# Fitting a nanobody to a helical patch on transcription-repair coupling factor

How do you grip a surface where greasy side chains sit right beside charged ones? Covering the hydrocarbon can pay, but stripping water from a charge without offering it a partner is costly. That is the problem at this mostly helical site on a Chitinophagaceae protein listed as transcription-repair coupling factor, possibly just one domain of it.

Target sequence: MELKNSFVHHVYFWLKNPESKEDLQKLVEGLQVLSVVKEIKAFHIGKPAPTNREVIDSSYAVSWLNVFETEEDERIYQSHPLHLKFIADYSMLWQKVIVYDSLQF

Starting nanobody: QVQLQESGGGLVQAGGSLRLSCAASAALDRNFLLGWYRQAPGKERAAAAAANYDGVTVAADSVKGRFTISRDNAKNTVYLQMNSLKPEDTAVYYCAATSLTGTWYLYWGQGTQVTVSS

Folding the sequences together gives this model.
């Protein structure tokens, strides 16, 4: 099924301590709480798949995929209290974040 | 580089109030969440409260209703009004600025001691 009339917000996290299973679990738990924001129409919390080709970047710790109906809904998400609390509680865990925002053609 | 300087800590009796201030050395725009963290003896540093540029605030459950964060964007300053203080609020309080668009820019102040006596 094709995602129609959608804004895709996809975030990849790298941990400061990439071998820490505790920090990984904390980040995943934080995202599970964040996932209840009503503007999120669909989401996926993932880890690198066991695939191996030169074009595959598997260096991240967690993939956070979000689907919003509109750009406005994503802006509401960004300023949502749950999102702000997520940043406050968990941002000391990550070293780097890369974000890919995309619109349907 | 952003420098953060806390002030306003001290000794206060239980039930009392204290107001912490944190001044930033540069303008912190809409891309930053400003917050107060605290570290009690033997505990990990944890967020107490945070505010975005537009004044949306969040707080830890343990301080809701007692602590109020406010942000003065014109002065590049964030405040923590702490009311109804309890001995368990005793901690070093750190100001922090977190990039909402990236994470390389998590800046910490040096900390200010708050001690609540019974």
């Amino acid at each position: 099924m094709e995602l129609k009339n959608s804004f895709v917000h996809h975030v990849y996290f790298w941990l400061k301590n990439p071998e820490s299973k505790e920090d990984l679990q904390k980040l995943v738990e934080g995202l599970q709480v964040l996932s209840v924001v009503k503007e999120i129409k669909a989401f996926h919390i993932g880890k690198p798949a066991p695939t191996n080709r030169e074009v595959i970047d598997s260096s991240y710790a967690v993939s956070w995929l979000n689907v919003f109906e509109t750009e406005e809904d994503e802006r509401i998400y960004q300023s949502h209290p749950l999102h702000l609390k997520f940043i406050a509680d968990y941002s000391m865990l990550w070293q780097k974040v890369i974000v890919y925002d995309s619109l349907q053609f | 580089q952003v420098q953060l300087q806390e002030s306003g800590g001290g000794l206060v009796q239980a039930g009392g109030s204290l107001r912490l201030s944190c001044a930033a050395s540069a303008a912190l725009d809409r891309n930053f969440l400003l917050g107060w963290y605290r570290q009690a003896p033997g505990k990990e540093r944890a967020a107490a409260a945070a505010a975005n540029y537009d004044g949306v605030t969040v707080a830890a459950d343990s301080v809701k209703g007692r602590f109020t964060i406010s942000r003065d964007n014109a002065k590049n300053t964030v405040y923590l009004q702490m009311n109804s203080l309890k001995p368990e609020d005793t901690a070093v309080y750190y100001c922090a600025a977190t990039s909402l668009t990236g994470t390389w820019y998590l800046y910490w102040g040096q900390g200010t001691q708050v001690t609540v006596s019974s």

Every structure and outcome here, including any effect on binding, is computed rather than measured. Numbering runs sequentially along each chain, without an antibody scheme.

The starting binder lays its recognition loops, the CDRs, and part of its framework against the target helix bearing P81, L84, K85, I87 and A88. A script chooses the swaps, always in the binder, and each mutant is compared with the best so far, the working design.

## N52R/T103I

Binder N52 in CDR2 rests against target L84, while T103 in CDR3 grazes target Q95. What happens with arginine and isoleucine there?

Prediction: The calculation strongly disfavors the pair and finds no reliable pose. A long, charged arginine may suit the leucine surface poorly, though either swap could be responsible.

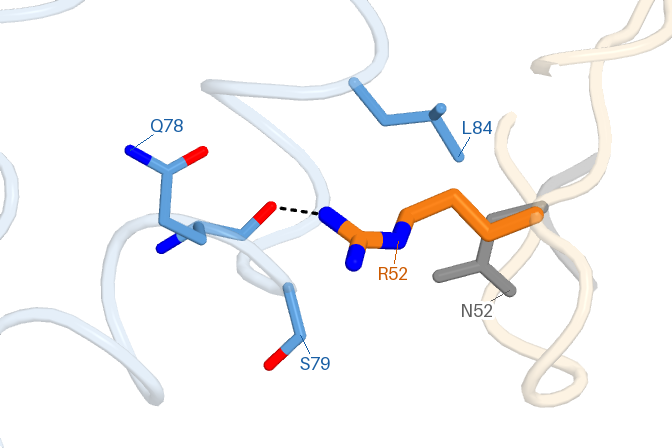
N52R near target Q78, S79 and L84, with the old side chain gray, the new one orange and target residues blue. In every panel, a dashed line is a polar contact in that particular model; the description keeps to bonds found in a majority of the models.

## N52L/V58E/L100Y/W104E

In CDR2, N52 meets target L84 and V58 covers P81, L84 and K85. In CDR3, L100 contacts I87, and W104 lies on K96 while hydrogen-bonding to the Q95 backbone. How does this set fare?

Prediction: It is heavily disfavored, with no dependable complex. Glutamates replace two hydrophobic contact residues, plausibly sacrificing packing despite the nearby lysines.

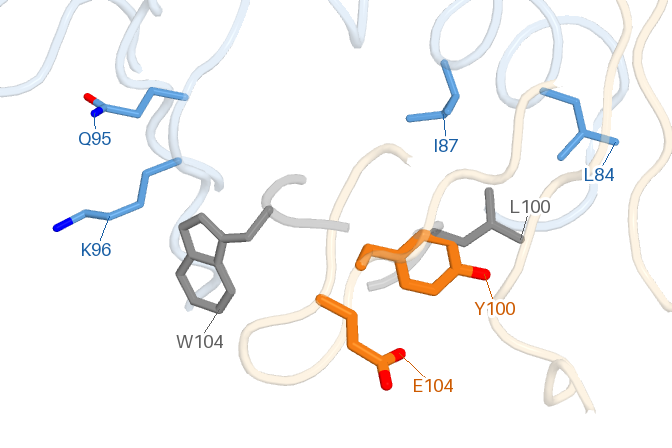
L100Y/W104E overlaid on the earlier pose, near target I87, Q95 and K96.

## L33V/N52D/V56T/T98I

L33 in CDR1 touches target L84, I87 and A88. N52 meets L84, V56 in CDR2 covers P81 and L84, and T98 in CDR3 skims I87 and S91. What does this combination do?

Prediction: The calculation favors it, and it becomes the working design. I98 now packs against I87, and binder A50 reaches L84. V33 keeps L84 and I87, T56 retains its partners, and D52 only brushes S79 and L84.

In the framework, Y37 stops packing on A88, and E44 is no longer close to the like-charged target E22. Better hydrophobic cover and less repulsion could both help, but no swap can be credited alone.

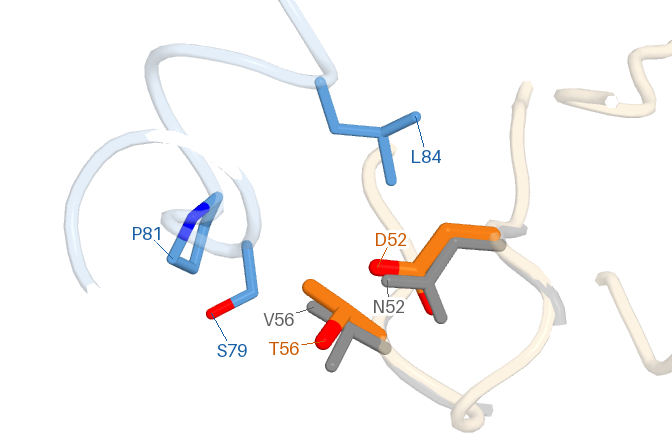
V56T/N52D beside target S79, P81 and L84.

## A50W/V58F

A50 in CDR2 sits against target L84, and V58 spans P81, L84 and K85. What if both become aromatic?

Prediction: This mutant is strongly disfavored and cannot be placed with confidence. The rings probably need more room than the helix leaves.

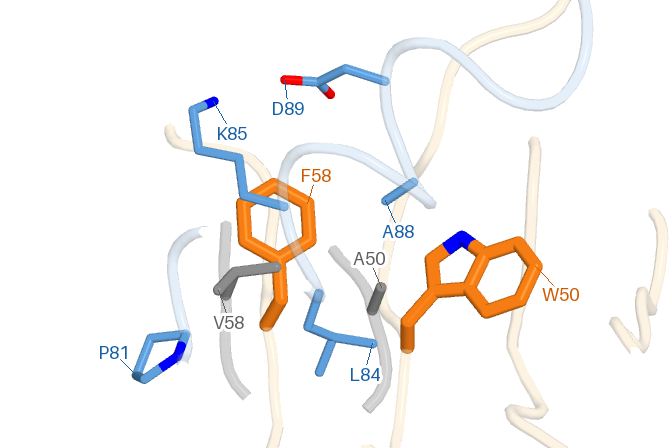
V58F/A50W with target P81, L84, K85, A88 and D89.

## A51D/D52P/L100V/G102D

Binder A51 and D52 just reach target L84. L100 leans on I87, and G102 grazes V97. How do these changes to CDR2 and CDR3 play out?

Prediction: They are sharply disfavored, leaving no trustworthy pose. Proline and the new charges may distort the loops, while valine has less reach toward I87.

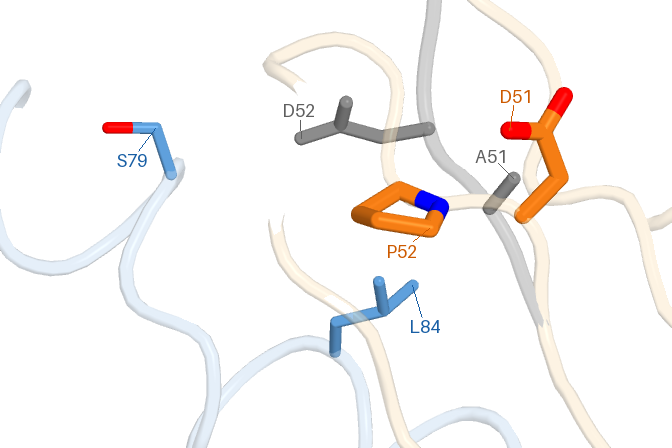
D52P/A51D overlaid on the earlier pose, near target S79 and L84.

## S99L/W104F/Y105G

W104 now lies against target W94 and V97, whereas S99 and Y105 have no lasting target contact. What comes of rewriting these CDR3 positions?

Prediction: The mutant is favored by the calculation and takes over as the working design. F104 nestles among K16, S91, M92, W94 and Q95, and its backbone hydrogen-bonds to that of Q95. The smaller ring may fit better, although L99 and G105, still without steady contacts, could act through loop shape.

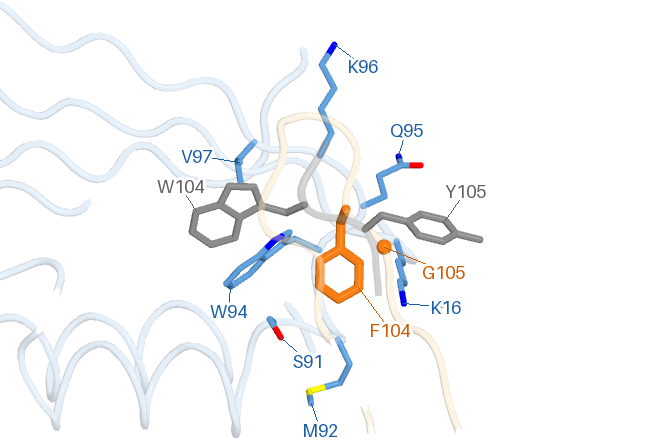
W104F/Y105G with target K16, S91, M92, W94 and Q95.

## V33D/T56Q/F104Y

V33 contacts target L84 and I87, T56 covers P81 and L84, and F104 occupies the niche by W94. What follows when the set turns more polar?

Prediction: The calculation strongly disfavors it and settles on no convincing pose. Aspartate at 33 is a natural suspect, since it would press a charge against hydrocarbon.

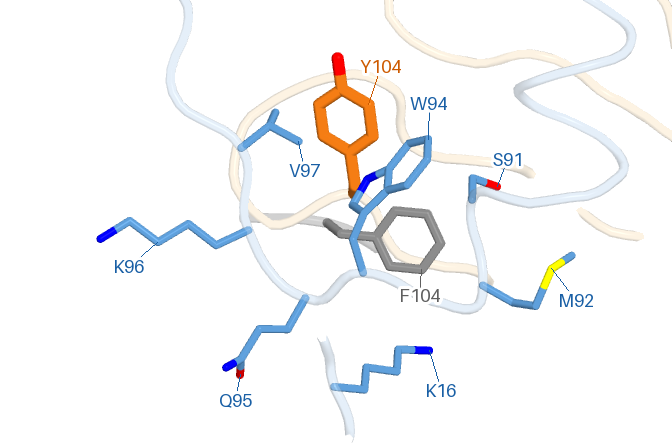
F104Y overlaid on the earlier pose, near target K16, S91, W94 and Q95.

## V58L/T103E/F104Y

V58 touches target P81, L84 and K85, T103 skims Q95, and F104 sits by M92 and W94. Where do leucine, glutamate and tyrosine leave the design?

Prediction: It ends up heavily disfavored. L58 loses P81, and E103 finds no steady partner. Y104 hydrogen-bonds to S91 but gives up M92 and the backbone bond to Q95. The new polar contacts apparently cannot offset the losses.

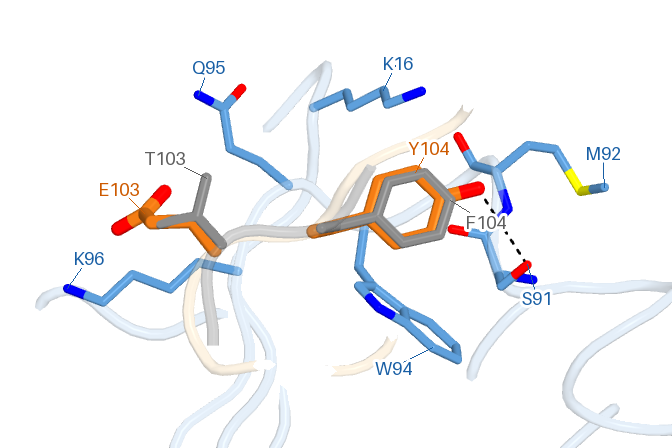
F104Y/T103E beside target S91, M92, W94 and Q95.

## V58M/T103S/F104W/L106F

V58 covers target P81, L84 and K85, and F104 lies by W94. T103 and L106 in CDR3 lightly touch Q95 and M92, respectively. What does this mostly bulkier set bring?

Prediction: The calculation disfavors it. F106 packs against S91 and M92, and S103 still grazes Q95, but W104 shifts toward I87 and V97, losing the Q95 backbone bond. M58 loses P81, V33 loses I87 and T56 loses L84, suggesting that the added bulk loosens the fit along the helix.

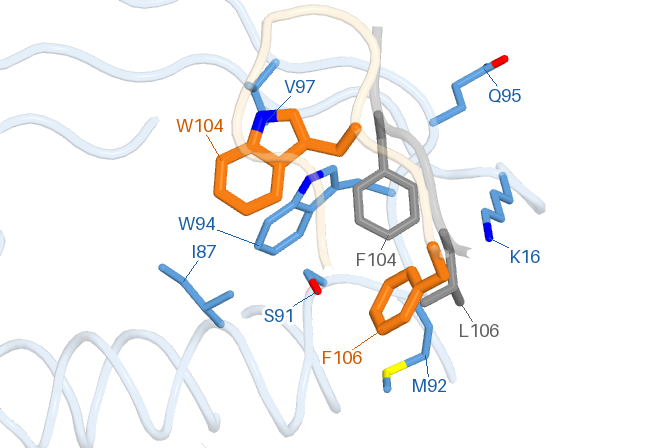
F104W/L106F with target I87, S91, M92, W94 and V97.

## V33S/A50G/T56P/T103G

V33, A50 and T56 all contact target L84, while T103 brushes Q95. What is the effect of serine, proline and two glycines?

Prediction: The mutant is strongly disfavored and docks differently. P56 lands on E72, R75 and I76, with a backbone hydrogen bond to S79, and G103 bonds to the Q95 backbone. S33 and G50 scarcely reach L84, so the binder has probably lost an anchor.

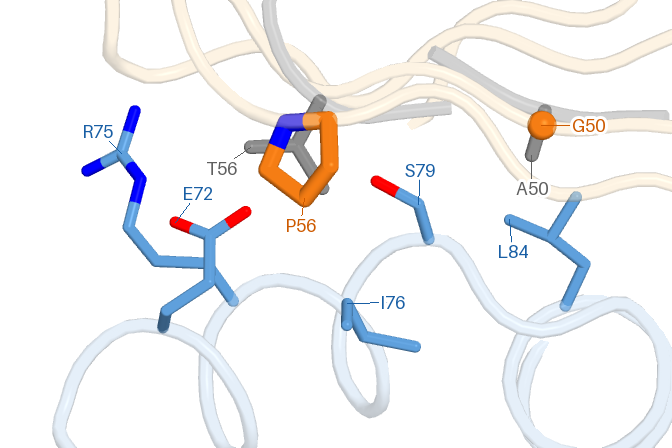
T56P/A50G, with the old binder overlaid on the mutant's pose, near target E72, R75, I76, S79 and L84.

## A50W/V58M

A50 meets target L84, and V58 rests on P81, L84 and K85. How does tryptophan fare alongside a flexible methionine?

Prediction: The pair is sharply disfavored, with no credible pose. Methionine at 58 allowed docking earlier, which points toward crowding by W50.

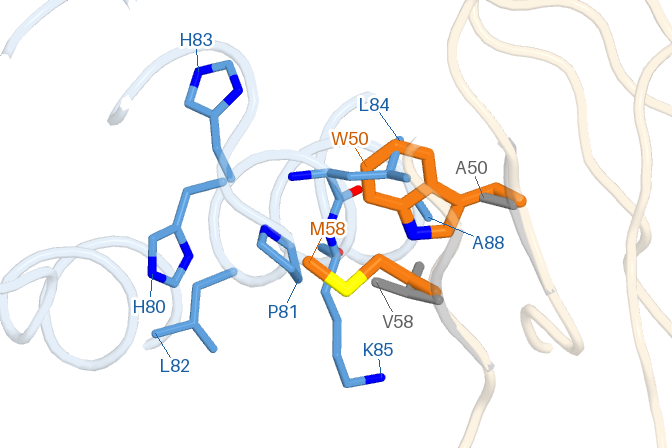
V58M/A50W overlaid on the earlier pose, near target P81, L84, K85 and A88.

## L34M/D52N/T101G/F104Y

L34 in CDR1 has no steady target contact. D52 grazes target L84, T101 in CDR3 grazes V97, and F104 sits by W94. Do these swaps shift the balance?

Prediction: The calculation is essentially indifferent, so the working design stays. N52 packs on L84, while M34 and G101 change little. Y104 keeps the ring's contacts and adds hydrogen bonds to S91 and the M92 backbone, but binder Y37 loses M92. Tyrosine can evidently be accommodated, so its companion swaps may explain the earlier losses.

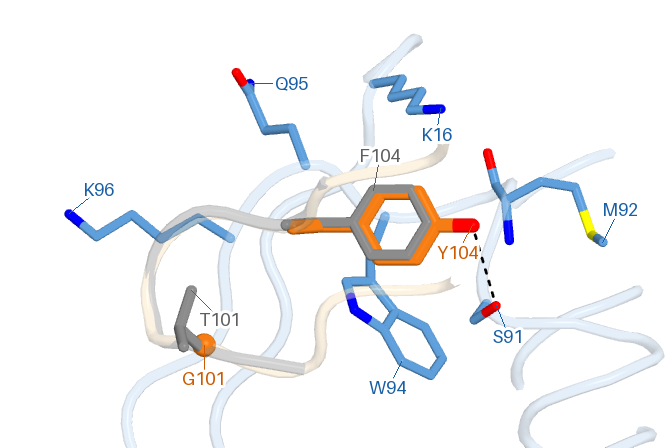
F104Y/T101G with target K16, S91, M92, W94 and Q95.

## F32W/T101G

F32 in CDR1 makes no lasting target contact, and T101 only skims target V97. What happens when one grows and the other shrinks?

Prediction: This pair is favored by the calculation and is carried forward as the working design. Neither new residue steadily touches the target, and F104 stops packing on Q95. The contacts do not explain the gain.

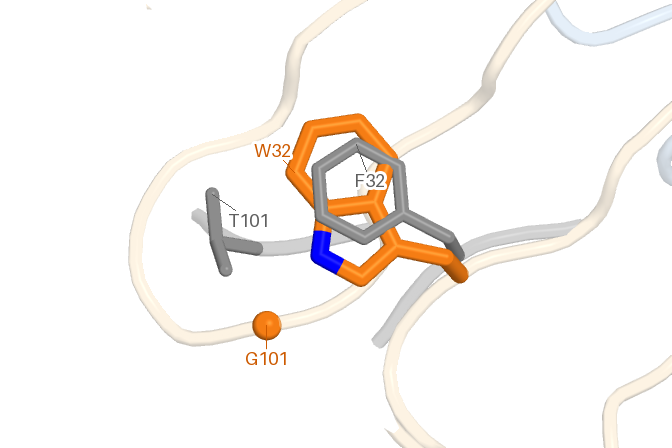
T101G/F32W, with no target residue close enough to draw.

## A50V/T56V

A50 touches target L84, and T56 touches P81 and L84. What does valine do at both?

Prediction: The mutant is neither favored nor disfavored, and the working design is unchanged. V50 adds A88, V56 keeps the same partners, and F104 reaches V97. Modest hydrophobic side chains seem to fit here, without a clear benefit.

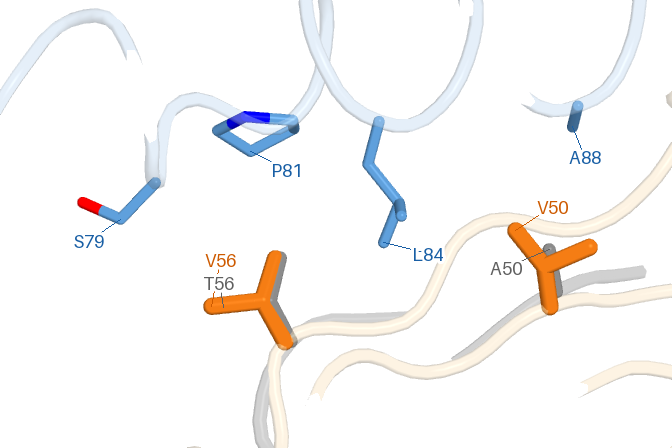
T56V/A50V beside target P81, L84 and A88.

## V58F/A59P/L106I

V58 covers target P81, L84 and K85, its neighbor A59 brushes K85, and L106 contacts M92. How does this trio compare?

Prediction: It is heavily disfavored, and no reliable pose emerges. Phenylalanine may crowd the helix, though proline could also disturb the binder's backbone.

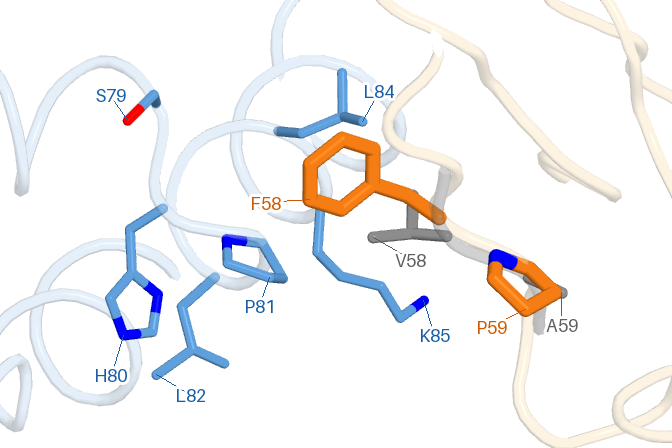
V58F/A59P overlaid on the earlier pose, near target P81, L84 and K85.

## A50E/F104L

A50 lies against target L84, and F104 against S91 and W94. What about glutamate and leucine?

Prediction: The calculation strongly disfavors them and cannot confidently dock the mutant. Burying a charge beside L84 is a likely cost, and losing the ring may add to it.

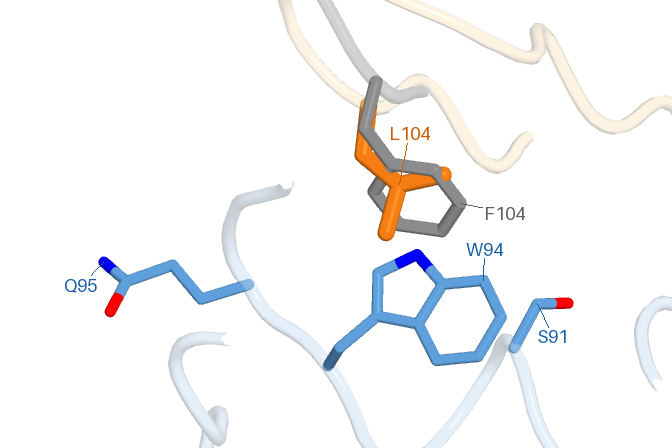
F104L overlaid on the earlier pose, near target S91, W94 and Q95.

## T56V/I98L/F104I

T56 rests on target P81 and L84, I98 on I87, and F104 on S91 and W94. How does an all-aliphatic set do?

Prediction: It is disfavored by the calculation. V56 and I104 keep their partners, and backbone hydrogen bonds link I104 to Q95 and G102 to V97. However, L98 merely grazes I87 and S91, and V33 loses I87. Uncovering that isoleucine plausibly outweighs the new bonds.

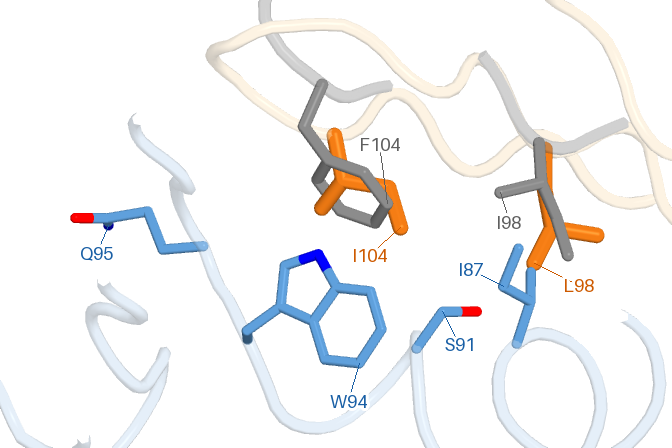
F104I/I98L with target I87, S91, W94 and Q95.

## What this target wants

The best design carries F32W/L33V/N52D/V56T/T98I/S99L/T101G/W104F/Y105G. The calculation strongly favors it over the start, and its predicted interface is confident.

Final nanobody: QVQLQESGGGLVQAGGSLRLSCAASAALDRNWVLGWYRQAPGKERAAAAAADYDGTTVAADSVKGRFTISRDNAKNTVYLQMNSLKPEDTAVYYCAAILLGGTFGLYWGQGTQVTVSS

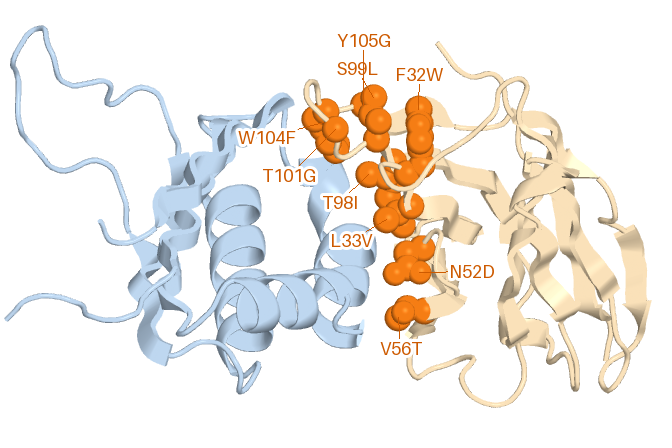
The final complex, with the target pale blue, the binder pale orange and side chains that differ from the start as orange spheres.

The predictions favor compact, uncharged side chains along the target helix. Binder V33, A50, T56 and V58 surround target L84, while V33, I98 and L100 cover I87. Valine is tolerated at 50 and 56, and every mutant that replaces V58 is disfavored.

At 104, the predictions favor an aromatic ring of moderate size against target S91 and W94: phenylalanine, with tyrosine tolerated in one setting. Binder L106 and Y37 cover target M92. Y37 also packs on A88, as does A47, and hydrogen-bonds to its backbone, while binder E44 forms a salt bridge with target K26.

Because the swaps come in groups, individual blame remains an inference. Still, the predictions argue against bulky rings at 50 and 58, charges at 33, 50 and 58, prolines in CDR2, and trading cover of target L84 or I87 for extra hydrogen bonds.